# Shaping a helical minibinder against XapR

The surface covered by the binder was a mostly helical face of XapR, a bacterial helix-turn-helix transcriptional regulator. It combined nonpolar side chains from the amino terminus and neighbouring helices with several charged groups.

Target sequence: MELRQLEHFVAAAEELHFTRAAKRMNIVQSGLSSSIGALERELHARLFVRSTRAVRLTREGEVLLGEARRILAAGAGRGAGDTAG

Starting binder, 80 residues: MSERERRLQLKIDLAAFRVQLRILKSLISSRSSSDEDDDDDEDLPDIAAILEALAKYAKKLAKNPKFAKKVYEAYREALA

Predicted starting complex, target first:
Amino acid sequence: MELRQLEHFVAAAEELHFTRAAKRMNIVQSGLSSSIGALERELHARLFVRSTRAVRLTREGEVLLGEARRILAAGAGRGAGDTAG
Amino acid sequence: MSERERRLQLKIDLAAFRVQLRILKSLISSRSSSDEDDDDDEDLPDIAAILEALAKYAKKLAKNPKFAKKVYEAYREALA
């Protein structure tokens, strides 16, 4: 599991729309979908439920989202003083 | 590889471990554990695969004492 895969996952989880998430990450939708599929294979679990009308998180997806946000905040390691406000 | 990168990878591994614990808990809850099952491979033995993945991540994490404690805490949390 790689940091980039977590970035793709968080975008998808926040957008709940794979095309919008891919645009947010500046990649093609098939690349986003593939990244999420690799996560699902590694975890032996579905992270999203796709219905005919909607994408939503599974319970496993909700757990990963909480953890991924924590990891990405720590991994960003940016200059903390550069936030507007 | 820097300490920072190693620590980040351990946090990623811990996240995978927590998700696997969630899956295991769900499977146990949906199965009464009162029966010794026949070896039924028709529908992927999800529990065996999940236990194997849990052991893999726990072994990697346990090499760092701080993360070994987090693994134990995750187990306790999942069982509650």

The binder's first helix lay along this face. Binder I12 packed against target M1, L3, L6 and I71, binder V19 met target L43, V63 and L64, and binder R18 formed a salt bridge with target E67. From the second helix, binder Y57 made a hydrogen bond to target E42.

All structures and effects on binding were computed, and none was measured. Each design was built from the best one so far, called the reference, and compared with it. Changes always refer to binder residues.

## Design 1: Q20L

Q20L, in the first helix, was predicted to strengthen binding. The glutamine had packed against target L43 and made a hydrogen bond to its backbone. Leucine gave up the bond but kept the packing. A nonpolar partner probably suited L43 better, since a buried amide must shed water and one hydrogen bond may not repay that cost. This design became the reference.

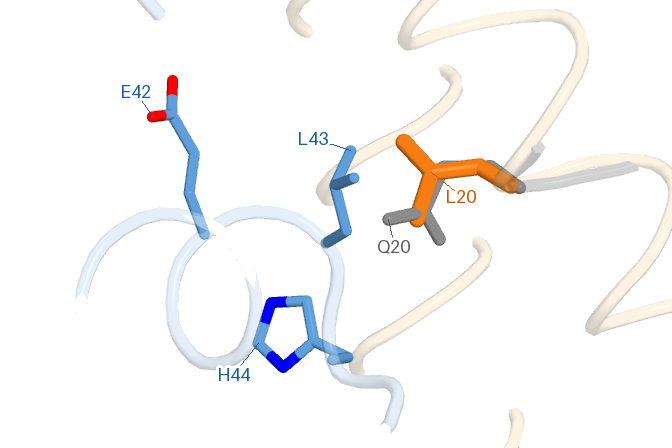
Q20L beside target E42, L43 and H44, with the old side chain in gray, the new one in orange and target residues in blue. These views use one predicted model apiece and draw its polar contacts as dashes; only those that persist from model to model count as bonds in the text.

## Design 2: L8N, A53H, Y57F

Together, L8N, A53H and Y57F scored below the reference. In the first helix, L8 had packed on target L3, whereas the polar asparagine found no lasting partner. In the second, phenylalanine lacked the hydroxyl that had bonded to target E42. H53 packed against target H44 and hydrogen-bonded to it, where alanine had only grazed it. The two losses may have outweighed this gain, and the changes were discarded.

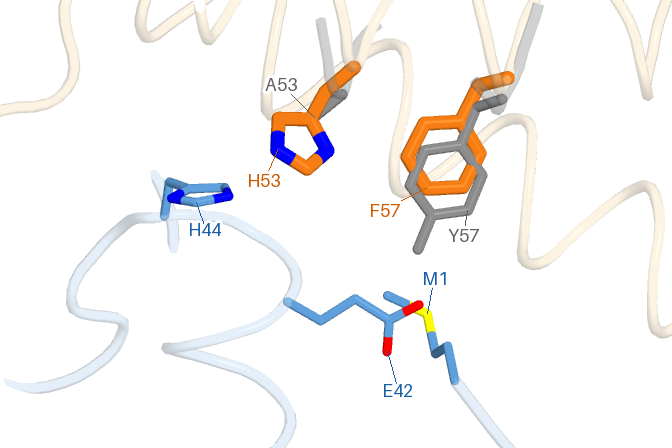
A53H and Y57F with target M1, E42 and H44.

## Design 3: R4W, V19M, E42W, Y57R

The combination of R4W, V19M, E42W and Y57R scored about level with the reference. The binder, however, sat in a different pose. Position 19 moved from target L64 to target M1, E2, L3, L6 and I71, and position 57 traded its hydrogen bond to target E42 for a salt bridge with target E67. The tryptophans, at positions with little previous contact, found partners: W4 lay on target R59 and E60, and W42 on target G75. This alternative arrangement offered no predicted advantage, so the reference stayed.

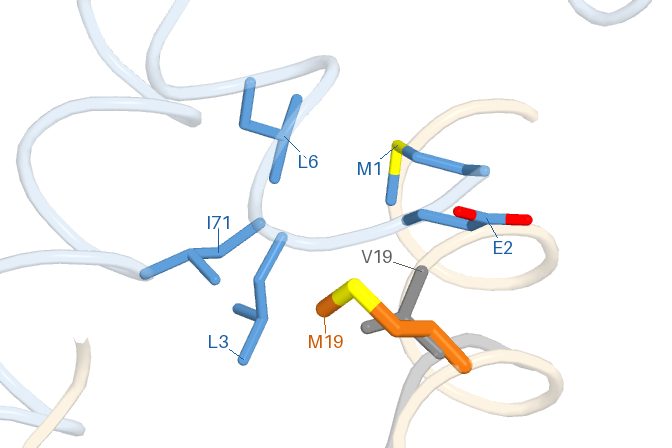
V19M with target M1, E2, L3, L6 and I71, with the old binder superimposed on the new pose.

## Design 4: R4M, A49I

Pairing R4M with A49I was expected to reduce affinity. R4, early in the first helix, had only brushed target G75, and methionine made no stable contact. In the second helix, I49 packed on target H44, which alanine had scarcely reached. The contacts did not explain the decline, and neither change was kept.

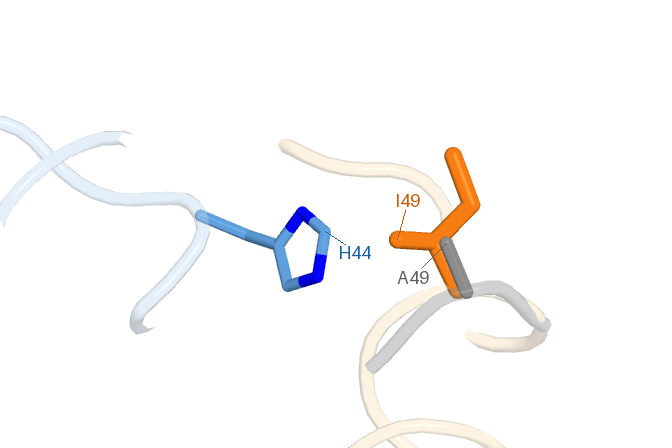
A49I next to target H44.

## Design 5: K11E, P45A

K11E and P45A left predicted binding essentially unchanged. In the first helix, K11 had lightly touched target I71 and A74, and glutamate kept only the touch on I71. Binder position 45, in the second helix, lost its faint contact with target H44, while binder L8 gained packing on target I71. These small shifts brought no net benefit, and the reference was retained.

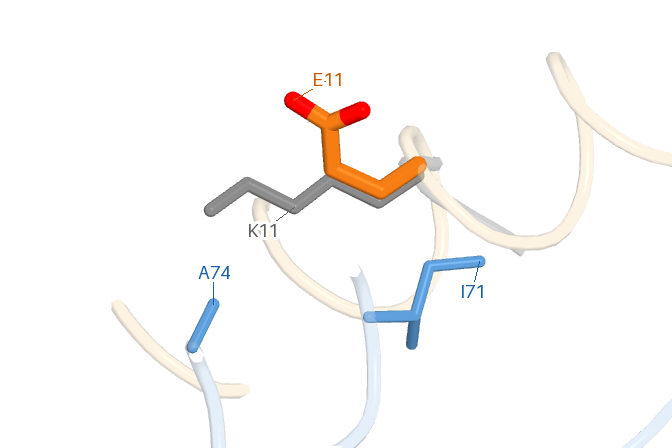
K11E near target I71 and A74.

## Design 6: A16F, I23L, E42D, A49Y

With A16F, I23L, E42D and A49Y, the design scored far below the reference. No reliable pose emerged, so the new contacts were unknown. Previously, A16 had packed on target M1 and I23 on target A45 and E60, while A49 had grazed target H44 and binder E42 had lacked a partner. A phenyl ring may have been too large for the space at position 16, but any of the changes could have contributed. All were dropped.

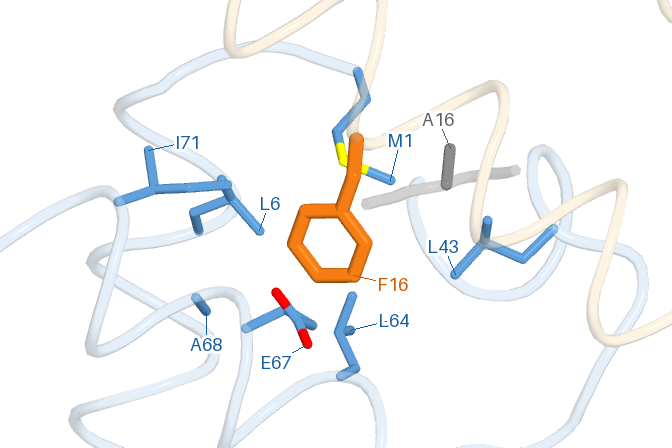
A16F among target M1, L6, L43, L64, E67, A68 and I71.

## Design 7: R22H, I23V, S26R

R22H, I23V and S26R, neighbours on the first helix, were expected to enhance affinity. Histidine preserved the packing on target V63. The smaller valine stayed against target E60 but no longer reached target A45. Serine had hardly touched target R59 and E60, whereas the long, positive R26 formed a salt bridge with E60, despite also approaching the like charge of R59. That bridge was a plausible source of the gain, although it was not tested alone. All three changes entered the reference.

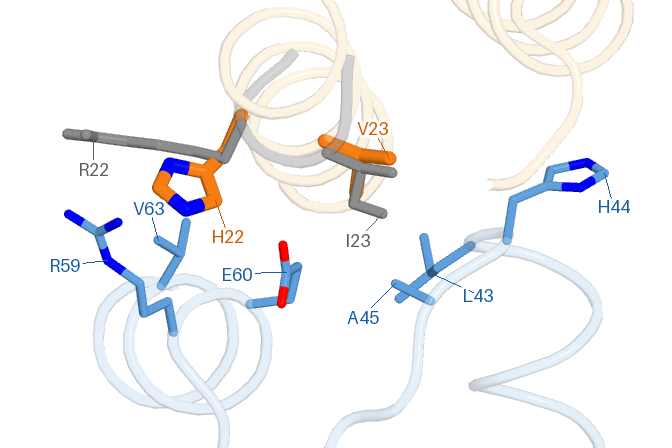
I23V and R22H with target L43, H44, A45, R59, E60 and V63.

## Design 8: V23T

The single change V23T was predicted to weaken binding greatly. Valine had packed against target E60. With threonine the binder took a different pose, in which position 23 merely skimmed target L3 and G75. The two side chains are similar in shape, but threonine has a hydroxyl in place of a methyl group. The result suggested that this site needed nonpolar packing, even beside a glutamate, whose side chain is hydrocarbon up to its charged tip. Valine was retained.

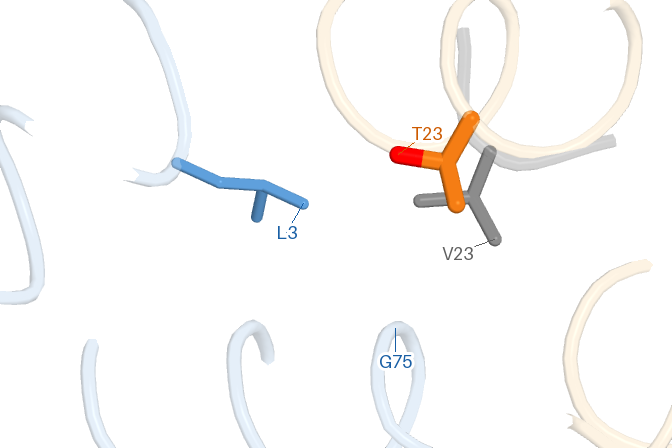
V23T with target L3 and G75, with the old binder overlaid on the new pose.

## Design 9: K11E, A78I

Combining K11E with A78I gave a design that scored above the reference. E11 packed on target I71, which lysine had only brushed, and its negative charge may have suited the nearby target R70. Position 78, in the third helix, had no lasting target contact before or after. Because K11E had brought no gain alongside P45A in design 5, the benefit could have depended on the surrounding sequence or on an indirect effect of A78I. Both changes were carried forward.

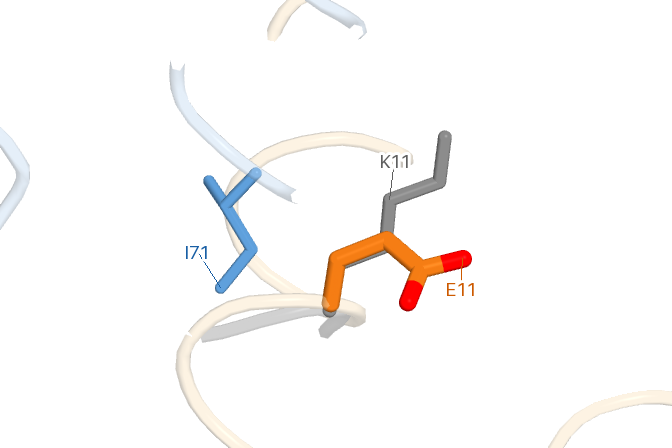
K11E beside target I71.

## Design 10: I12N, R18Y, L20Y

Introducing I12N, R18Y and L20Y sharply reduced the expected affinity. The complex could not be placed with confidence. Each change replaced an established contact of the first helix: I12 in the nonpolar cluster of target M1, L3, L6 and I71, R18 paired with target E67, and L20 on target L43. A polar amide in the cluster, a lost charge and a bulkier ring were all possible causes. None of these changes was adopted.

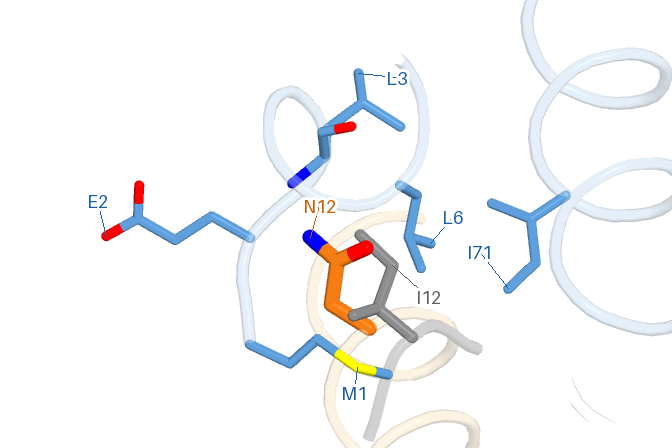
I12N with target M1, E2, L3, L6 and I71, with the variant superimposed on the earlier design's pose.

## Design 11: R6I, D40A, D46L, I50V

The set R6I, D40A, D46L and I50V was predicted to strengthen binding. In the second helix, D46 had had no regular partner, but leucine packed against target H44. V50 maintained the contact that isoleucine had made with the same histidine. Positions 6 and 40 remained out of steady contact. Extra nonpolar surface against the histidine ring was a likely explanation, though the changes were not separated. This design became the reference.

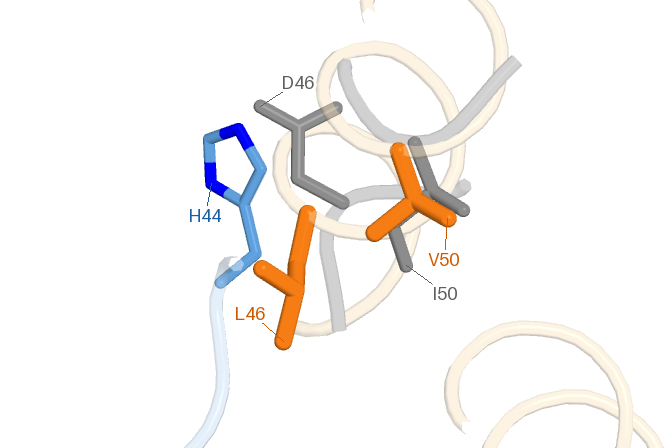
I50V and D46L around target H44.

## Design 12: I28R, A53S, A80P

Predicted affinity hardly moved with I28R, A53S and A80P. Serine added a hydrogen bond from the second helix to target H44, which alanine had just touched. Position 28, in the first helix, and position 80, at the chain's end, engaged the target in neither form. The reference stood.

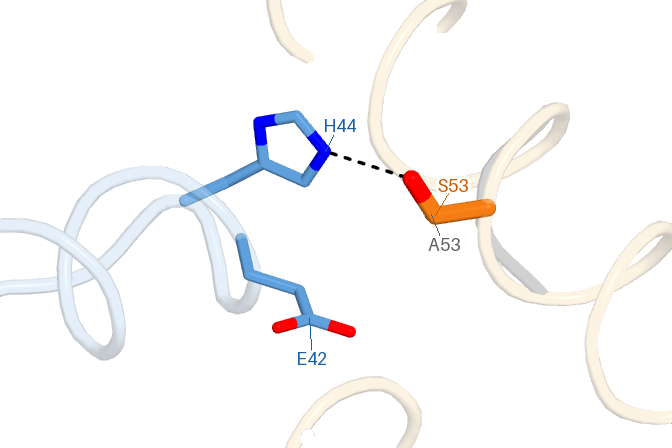
A53S with target E42 and H44.

## Design 13: A53S

On its own, A53S scored about the same as the reference. A hydrogen bond to target H44 again replaced the glancing contact. Both groups could also bond to water, so pairing them may have yielded little net energy. Alanine stayed.

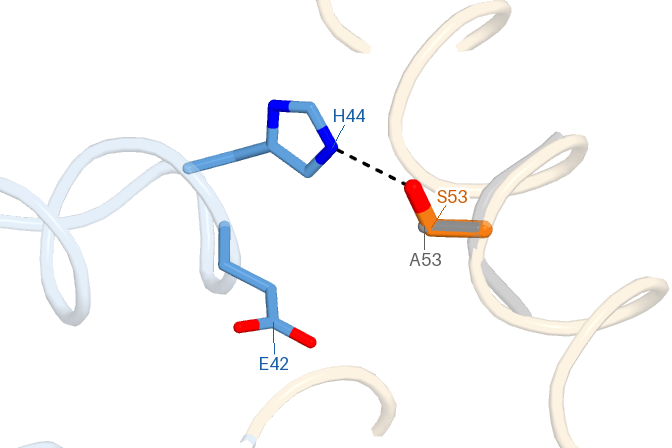
The serine introduced by A53S, near target E42 and H44.

## Design 14: A53S, A58M

A53S with A58M made no appreciable difference to predicted binding. S53 bonded to target H44 as before. Position 58, further along the second helix, had no steady target contact as alanine or methionine, so the longer side chain added nothing evident. The pair was set aside.

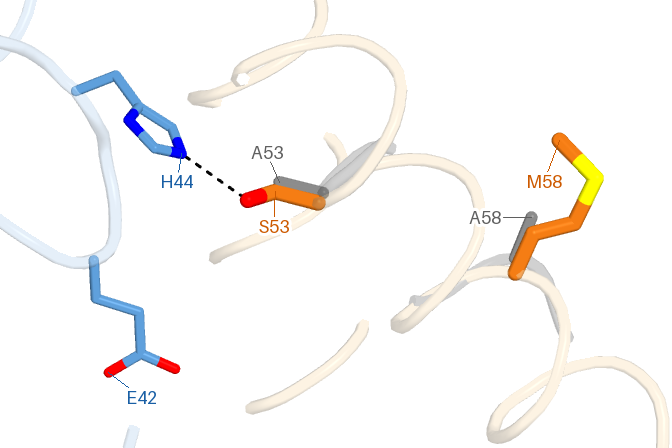
A53S and A58M, shown with target E42 and H44.

## Design 15: A15R, R18Q, H22Y, R26H

A design carrying A15R, R18Q, H22Y and R26H scored far below the reference. Where alanine had packed on target E67, R15 packed on target V63, E67 and I71 and hydrogen-bonded to the V63 backbone. Y22 stayed on target V63, and binder Y57 gained a bond to the backbone of target M1.

However, Q18 lost the salt bridge to target E67, and H26 lost the one to target E60. Binder I12 also came away from target L6 and I71, and binder V19 from target E60. The large arginine may have wedged the helix outward, compounding the loss of the charge pairs. The reference was kept.

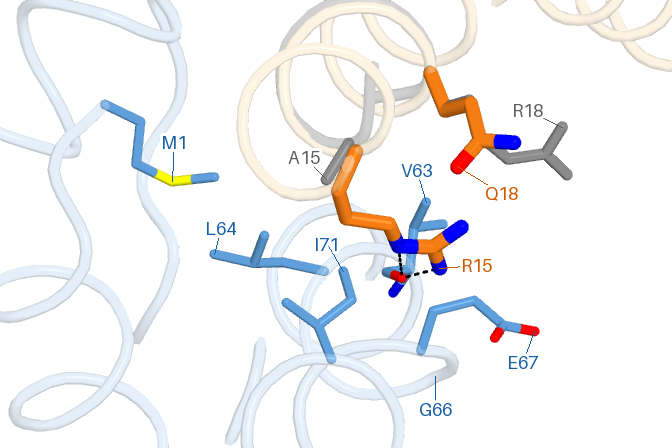
A15R and R18Q with target M1, V63, L64, G66, E67 and I71.

## Design 16: D37G, K60R

D37G and K60R were predicted to leave binding much as it was. Position 37 lay in the loop after the first helix and position 60 in the second helix. Neither held a target contact before or after, which fitted the neutral result. They were not carried forward.

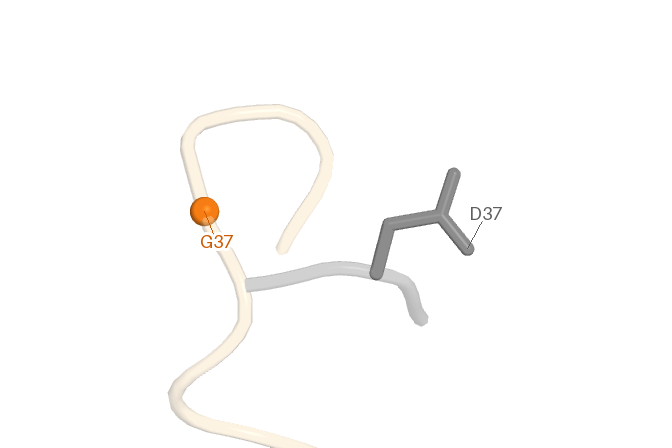
D37G, with the old binder laid over the new pose and no target residue close enough to draw.

## Design 17: S34G, E36A

With S34G and E36A, the design scored on a par with the reference. Both positions belonged to the same loop and made no lasting target contact in either form. Added flexibility and one less negative charge apparently mattered little there, and the reference remained.

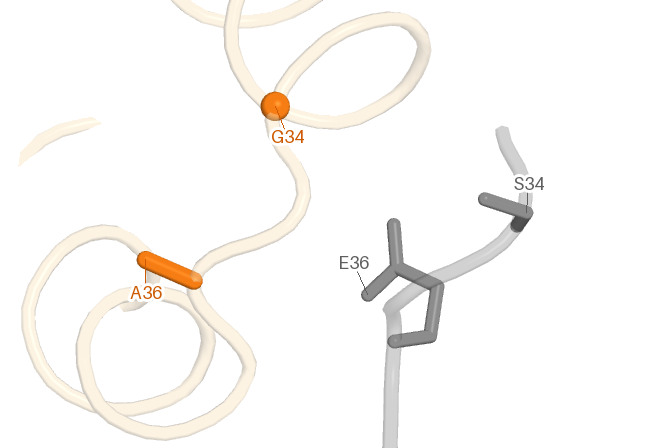
S34G and E36A, with the old binder laid over the new pose and no target residue within drawing range.

## Design 18: M1P

M1P had no clear effect on expected affinity. The binder's first residue made no steady target contact as methionine or proline. Nearby, binder R4 came to pack on target R78, which also brought two positive charges together. The change was not kept.

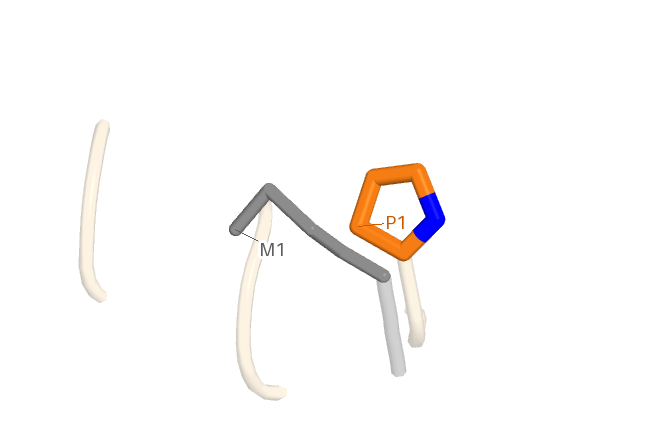
M1P, with no target residue near enough to be shown.

## The best design

Design 11 was the best overall, scoring far above the starting binder with a confidently predicted interface. It carried R6I, K11E, Q20L, R22H, I23V, S26R, D40A, D46L, I50V and A78I.

Final sequence: MSEREIRLQLEIDLAAFRVLLHVLKRLISSRSSSDEDDDADEDLPLIAAVLEALAKYAKKLAKNPKFAKKVYEAYREILA

In this complex, binder E11 also formed a salt bridge with target R70, and binder Q9 hydrogen-bonded to the backbone of target M1.

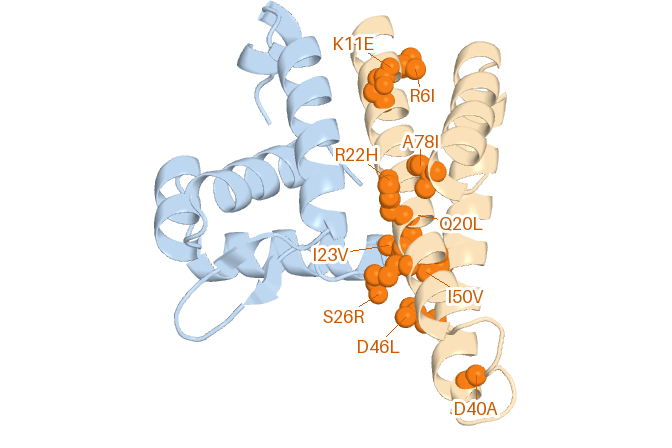
The whole final complex, with the target in pale blue, the binder in pale orange and side chains that differ from the start as orange spheres.

## What the target wanted from a binder

The predictions favored a nonpolar stripe along the binder's first helix: I12 against target M1, L3, L6 and I71, V19 against target L43, E60, V63 and L64, L20 against target L43, and V23 against target E60. Binder L8 and H22 extended the packing, and positions 15 and 16 stayed small. Complementary charges flanked the stripe, with binder E11, R18 and R26 facing target R70, E67 and E60, respectively. On the second helix, the favored design had aliphatic L46 and V50 on target H44, and the Y57 hydroxyl on target E42.

The clearest thing to avoid was a polar threonine at binder position 23. Polar residues at 8 or 12, bulky ones at 15 or 16, and removal of the arginines at 18 and 26 also accompanied weaker predicted binding, though always alongside other changes. An added hydrogen bond from position 53 and the changes tried in the binder's loops brought no predicted gain.